Engineer: The target is a DUF4911 domain-containing protein from Veillonellaceae.
Target sequence: MTEDTRVYIEIPPEEVNYINRIIEGYEYLGVLTTLNAKRATCQINSTRDTRDTVIDVLTHLPDVKVKILSSREEALKD
Starting minibinder: NREKLEKEASFLKFLMRLAVKPALKMTSSKKKKKAILKFFDEKGDKYAERVKKGEGSTADNLKMFQKEIRKILQ

Backbone model:
């Protein structure tokens, strides 16, 4: 129906692999794709049923600064 | 670093609790739901303890935990 289930984030580049492995560990939460490698902006393709869980995981990461972005366009900027 | 490992272990406990809820929704079988809850109750703390000891990363231990859940759901 919509693509509003995607979650866009900006994270420190050195944390991308860590966060990717956490998301993969669940198998069902979603798939993380890097959008801008320099900034380390990513999208997580989740579903209506998993989006809130994805956000909970991302906002509870210990000592990792995660910025949730408002749009795909914001994540794609240089 | 003991403090960092303790933070990661606490985070893994949080992650495992988040994993159980949707896993219970993936089956209508009361037997499988009971098996998932029993597994979490009996073995959950062992994964967090592994992280405290530096035995595998948070993600490694989450993956091991989820593998067992997947076996129960099959």
């Amino acid at each position: 129906m919509t693509e509003d289930t995607r979650v866009y984030i900006e994270i420190p580049p050195e944390e991308v692999n860590y966060i990717n492995r956490i998301i993969e560990g669940y198998e069902y939460l979603g798939v993380l794709t890097t959008l801008n490698a320099k900034r380390a902006t990513c999208q997580i393709n989740s579903t209506r049923d998993t989006r809130d869980t994805v956000i909970d995981v991302l906002t509870h990461l210990p000592d990792v600064k995660v910025k949730i972005l408002s749009s795909r366009e914001e994540a794609l900027k240089d | 670093n003991r403090e960092k490992l303790e933070k990661e272990a606490s985070f893994l406990k949080f992650l495992m609790r988040l994993a159980v809820k949707p896993a219970l929704k993936m089956t209508s079988s009361k037997k499988k739901k009971k098996a998932i809850l029993k597994f979490f109750d009996e073995k959950g703390d062992k994964y967090a303890e592994r992280v405290k000891k530096g035995e595998g990363s948070t993600a490694d231990n989450l993956k091991m935990f989820q593998k067992e859940i997947r076996k129960i759901l099959q």

Analyst: Every structure and outcome here is computed, and none is confirmed by experiment.

Engineer: The binder's R70, in helix 3, forms a salt bridge with target E27. Would an R70→K variant bind better or worse than the starting design?

Analyst: Neither; predicted binding is about the same, so the starting design remains the incumbent. Lysine keeps the bridge, suggesting that either positive side chain serves.

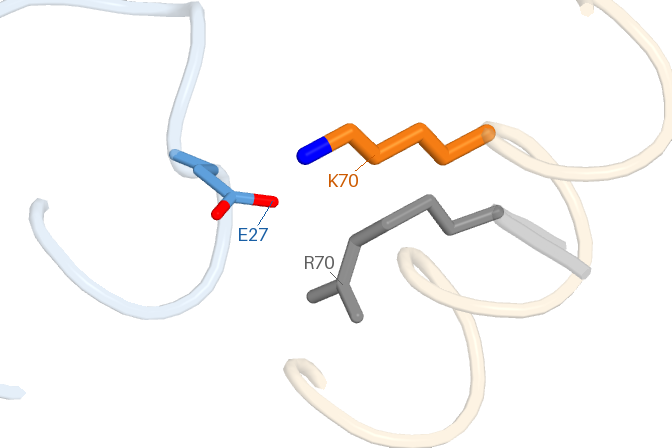
R70→K beside target E27, with the old side chain gray, the new one orange and the target blue. These views use one predicted model apiece and draw its polar contacts as dashes; the description keeps to bonds found in a majority of the models.

Engineer: F14, in binder helix 1, rests against target D56 and H60. Gain, loss or no change from F14→L?

Analyst: A predicted loss. Leucine reaches H60 but no longer D56, so the broader ring probably covers this stretch of target helix better.

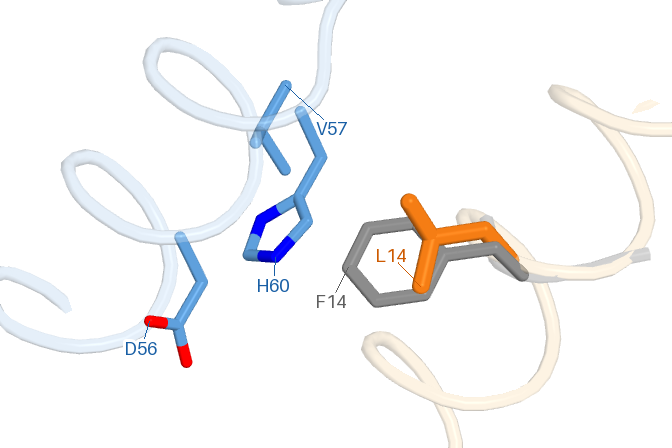
F14→L with target D56, V57 and H60.

Engineer: F14→M replaces that same ring, while T58→W alters a helix 3 residue touching target I22. Does the pair leave binding unchanged?

Analyst: No, predicted binding falls sharply, and the binder has no reliable placement. Losing the ring or crowding I22 with tryptophan could be responsible, but the effects can't be separated.

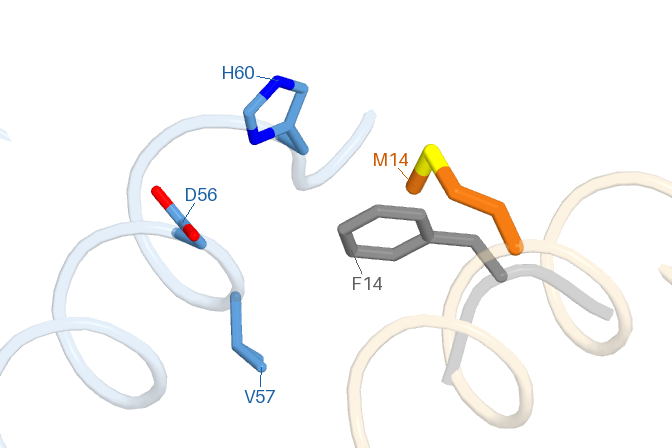
F14→M with target D56, V57 and H60.

Engineer: In helix 1, F11 lies against target H60, L61 and P62, while M26 has no steady partner. I only have budget for improvements. Does F11→Y with M26→K qualify?

Analyst: It qualifies; modelled binding goes up, and both enter the incumbent. Y11 keeps the ring contacts and adds a hydrogen bond to the backbone of target V57, while K26 only grazes target Y28. The hydroxyl is a plausible cause, though this trial doesn't isolate it.

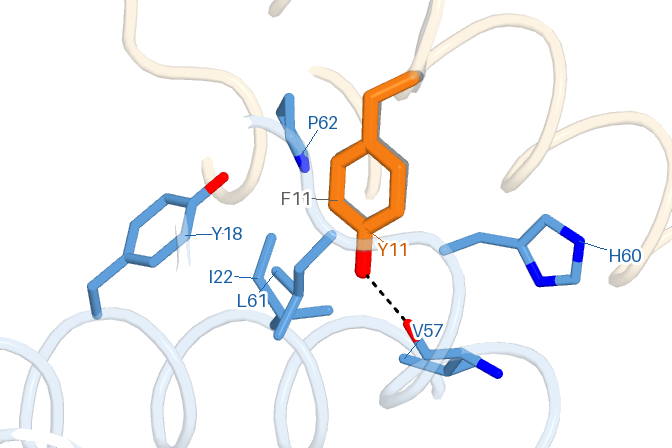
F11→Y with target V57, H60, L61 and P62.

Engineer: L62, in helix 3, sits against target G25 and Y26. How does L62→A change affinity?

Analyst: It is expected to lower it greatly, and no dependable pose emerges. Leucine probably fills the space over the target's glycine, which alanine is too short to do.

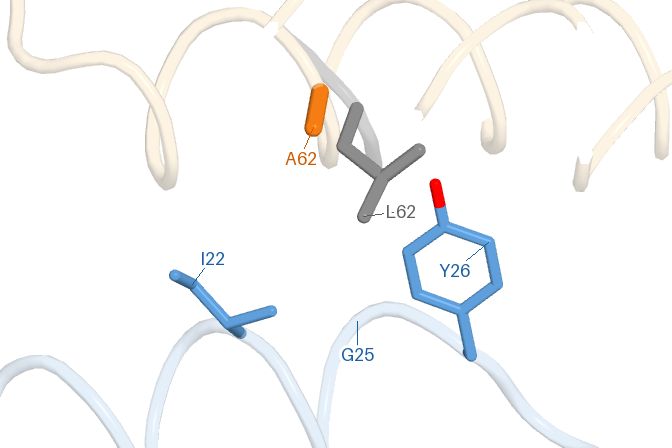
L62→A with target I22, G25 and Y26.

Engineer: In helix 1, R2 has no lasting target contact and P22 touches target Y28. Is R2→E with P22→Q beneficial, detrimental or neutral?

Analyst: Beneficial, by prediction, and both carry forward. E2 makes no steady contact either. Q22 keeps Y28 and also touches and hydrogen bonds to target T53. That added polar contact may help, but the gain belongs to the pair.

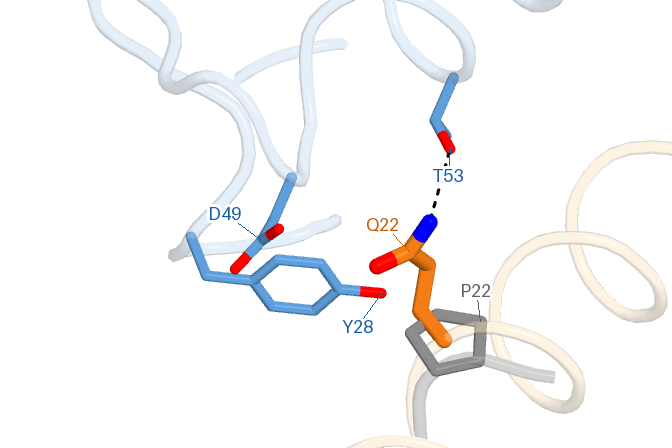
P22→Q with target Y28, D49 and T53.

Engineer: F40, in helix 2, has no consistent contact with the target. If I order F40→L, should it bind better or worse than the incumbent?

Analyst: Better; computed binding improves, and L40 is kept. Leucine doesn't engage the target either, so the contacts don't explain the gain.

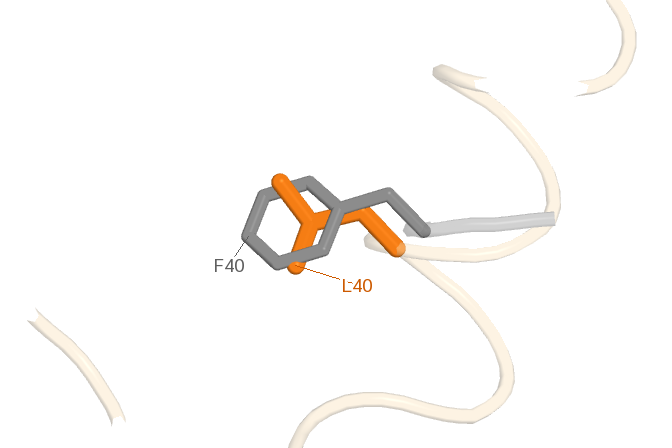
F40→L, with no target residue close enough to draw.

Engineer: K7, in helix 1, forms a salt bridge with target D63, and K63, in helix 3, touches target G25. Gain, loss or no change from K7→W with K63→T?

Analyst: A large predicted loss, with no trustworthy pose. Tryptophan cannot replace the charge pair, and threonine may fall short of G25; either could matter.

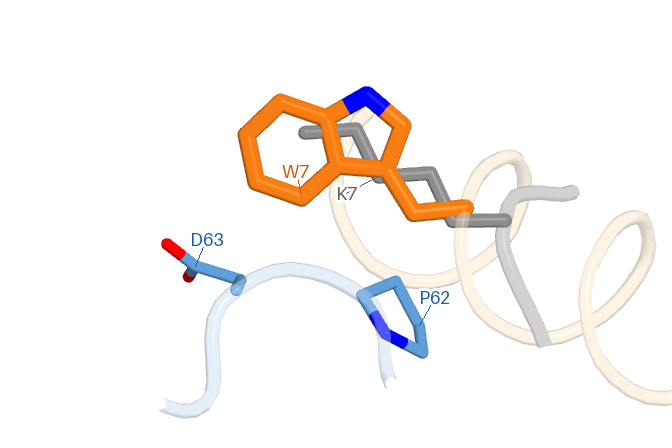
K7→W with target P62 and D63.

Engineer: Binder Q22 touches target Y28 and hydrogen bonds to T53 and the D49 backbone. Q66, in helix 3, touches target Y26 and hydrogen bonds to Y28. Does Q22→M with Q66→L leave binding unchanged?

Analyst: No, modelled binding goes down. M22 lies against target Y26 and T53, and L66 against G25 and Y26, but the glutamines' hydrogen bonds are gone. Nonpolar contact apparently doesn't compensate.

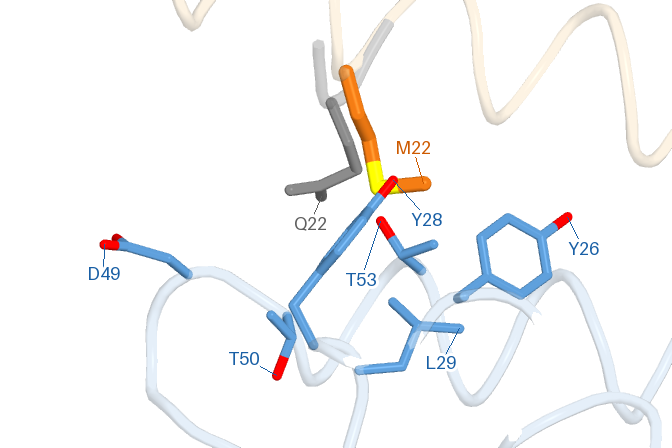
Q22→M with target Y26, Y28, D49 and T53.

Engineer: E8, in helix 1, touches and hydrogen bonds to target Y18, and Q22 bonds to target D49 and T53. Does E8→K with Q22→D earn a place in my budget?

Analyst: It doesn't; predicted binding drops steeply. K8 loses Y18, while D22 hydrogen bonds to target Y28 but gives up D49 and T53. Aspartate may be too short, or unwelcome near acidic D49, though either substitution could drive the drop.

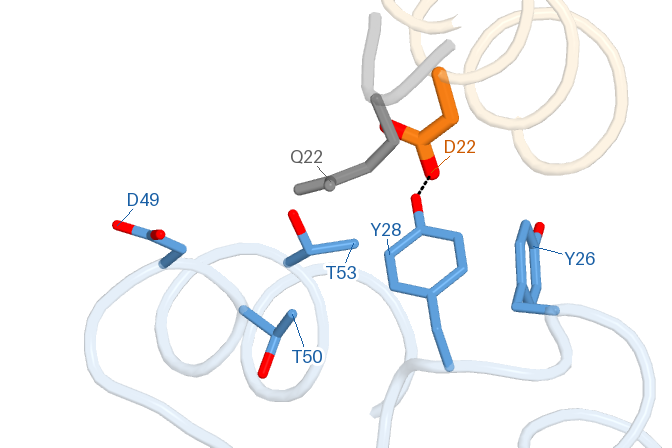
Q22→D with target Y28, D49 and T53.

Engineer: Binder Y11 bonds to the target's V57 backbone, and D60, in helix 3, pairs with target R21. How does Y11→F with D60→E change affinity?

Analyst: The prediction is much lower affinity. F11 keeps the ring contacts and adds target I22 but loses the hydrogen bond. E60 loses the salt bridge despite keeping its charge, which suggests that length matters there.

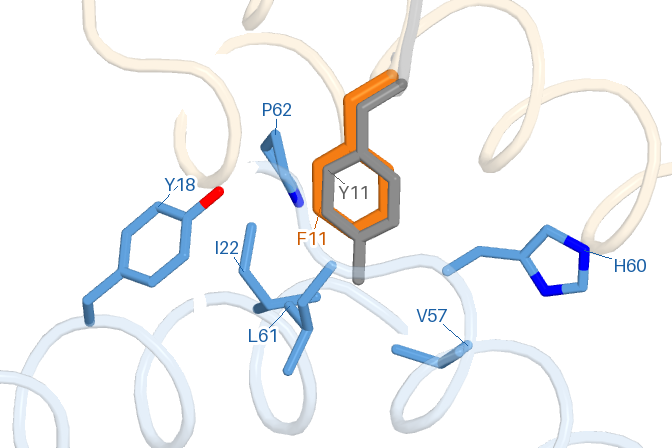
Y11→F with target I22, V57, H60, L61 and P62.

Engineer: L18, in helix 1, nestles among target Y26, T53, D56 and V57. Which label fits L18→E together with Y11→F at the V57 hydrogen bond: beneficial, detrimental or neutral?

Analyst: Strongly detrimental, as modelled. That bond disappears again, and E18 puts a negative charge near target D56, where repulsion probably adds to the cost.

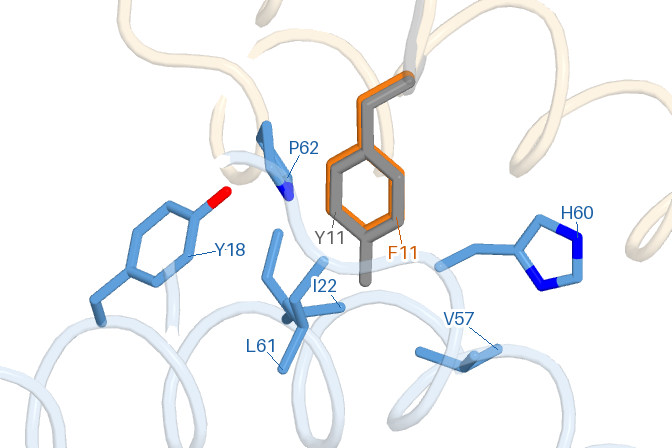
Y11→F with target Y18, I22, V57 and H60.

Engineer: L15, in helix 1, contacts target I22, Y26 and V57, with a backbone hydrogen bond to Y26. Binder E8 holds target Y18. Would E8→K with L15→F bind better or worse than the incumbent?

Analyst: Far worse in the prediction, with no convincing placement. Phenylalanine may overfill a site suited to leucine, but the charge reversal at position 8 could also be responsible.

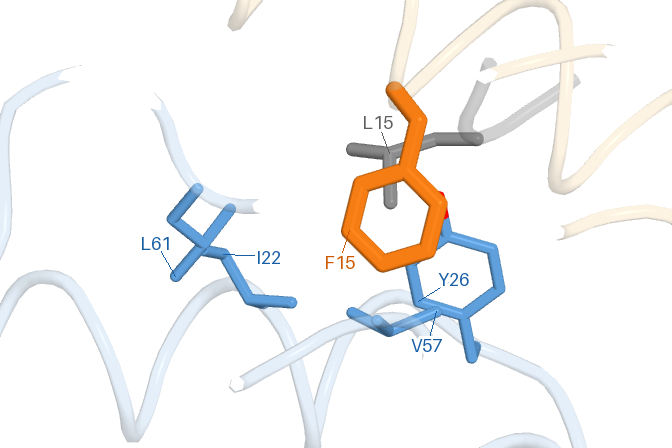
L15→F with target I22, Y26, V57 and L61.

Engineer: Take Y11→F alone, at the tyrosine bonded to target V57. Gain, loss or no change?

Analyst: A computed loss. The ring still meets target H60, L61 and P62 and gains I22, so the hydroxyl's bond seems to be what counts. The steeper drops with D60→E or L18→E added imply that each does harm of its own.

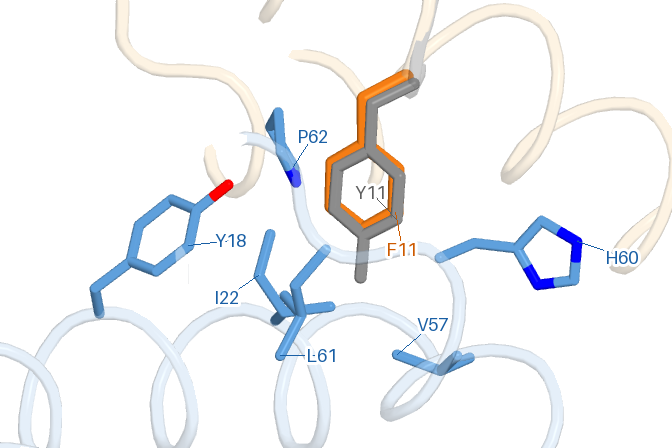
Y11→F with target I22, V57, H60, L61 and P62.

Engineer: A19, in helix 1, leans on target Y26. Does A19→G leave binding unchanged?

Analyst: No, predicted binding goes up, and G19 joins the incumbent. It only brushes target Y26 and Y28, but binder K25 gains a hydrogen bond to the target's D49 backbone, and binder L62 now reaches target I22. Removing the methyl may let the helices settle closer to the target.

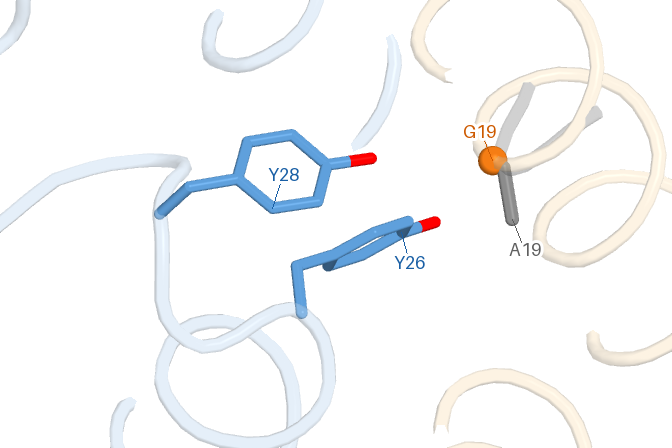
A19→G with target Y26 and Y28.

Engineer: N61, in helix 3, has no steady target partner, and Y11 still bonds to target V57. Does Y11→F with N61→L qualify as an improvement?

Analyst: It doesn't; expected binding goes down. L61 finds no partner, the V57 bond goes, and binder K25 loses its bond to target D49. The missing hydroxyl may be explanation enough.

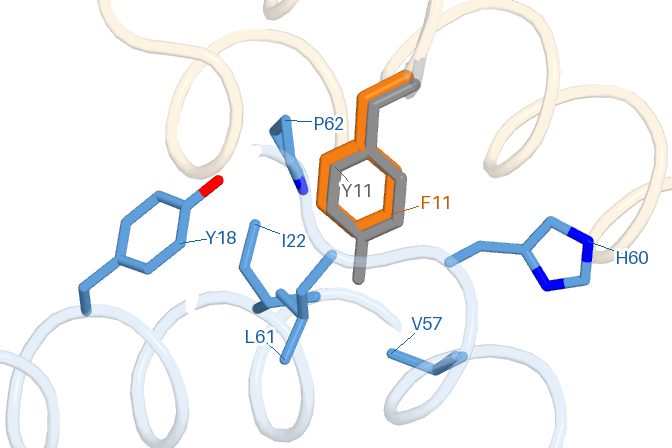
Y11→F with target I22, V57, H60 and P62.

Engineer: Binder Q66 now simply rests on target Y26. How does Q66→K change affinity?

Analyst: It is predicted to lower it greatly. The pose is too uncertain for contacts to explain why, though a charge may be poorly tolerated if partly buried against Y26.

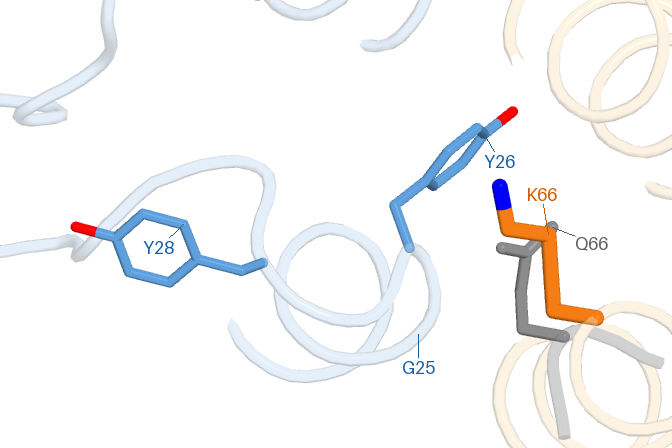
Q66→K with target G25, Y26 and Y28.

Engineer: Binder Q22 engages target Y28, D49 and T53, and R70 pairs with target E27. Is Q22→R with R70→K beneficial, detrimental or neutral?

Analyst: Detrimental, by prediction. K70 keeps the bridge, but R22 trades glutamine's partners for target L29 and a hydrogen bond to the E27 backbone. Binder L18 also loses target D56 and V57. Since R70→K alone is neutral in the starting design, the long arginine is the likelier cause.

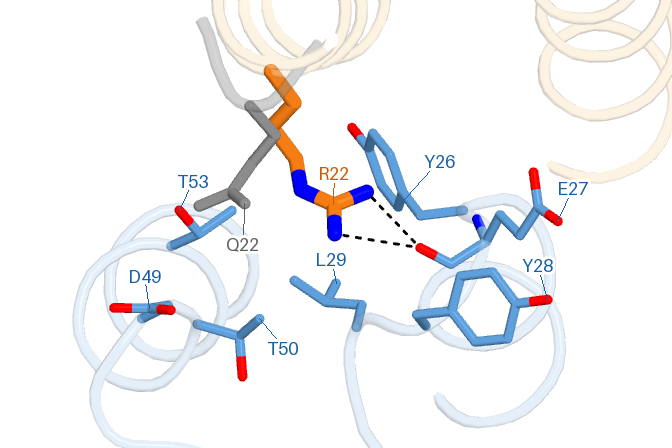
Q22→R with target E27, Y28, L29, D49 and T53.

Engineer: Which design is best overall?

Analyst: The incumbent carrying R2→E, F11→Y, A19→G, P22→Q, M26→K and F40→L. It has a confidently modelled interface and is predicted to bind far better than the start.
Final sequence: NEEKLEKEASYLKFLMRLGVKQALKKTSSKKKKKAILKFLDEKGDKYAERVKKGEGSTADNLKMFQKEIRKILQ

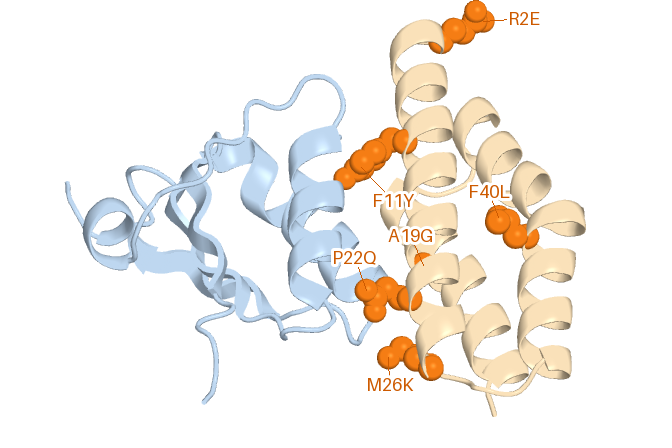
The final complex, with the target pale blue, the binder pale orange and side chains that differ from the start as orange spheres.

Engineer: What does this target want from a binder?

Analyst: The predictions favor a nonpolar core formed by helices 1 and 3. Binder L15, L18 and L62 cover the target patch around I22, G25, Y26 and V57, and F14 spans target D56 and H60. Position 11 prefers tyrosine, whose hydroxyl reaches the V57 backbone, and position 19 prefers glycine to alanine. Away from the interface, leucine at 40 is favored for unexplained reasons.

Around that core, they favor polar side chains of suitable length: glutamine at 22 for target T53 and D49, aspartate at 60 for target R21, and arginine or lysine at 70 for target E27. Keeping binder K7 for target D63 and E8 for target Y18 looks prudent, though neither is changed alone.

They disfavor shrinking binder F14 or L62, removing the Y11 hydroxyl, placing an acid at 18 or putting lysine at 66. Larger rings at 15 and 58 are also suspect, but only on the evidence of paired substitutions.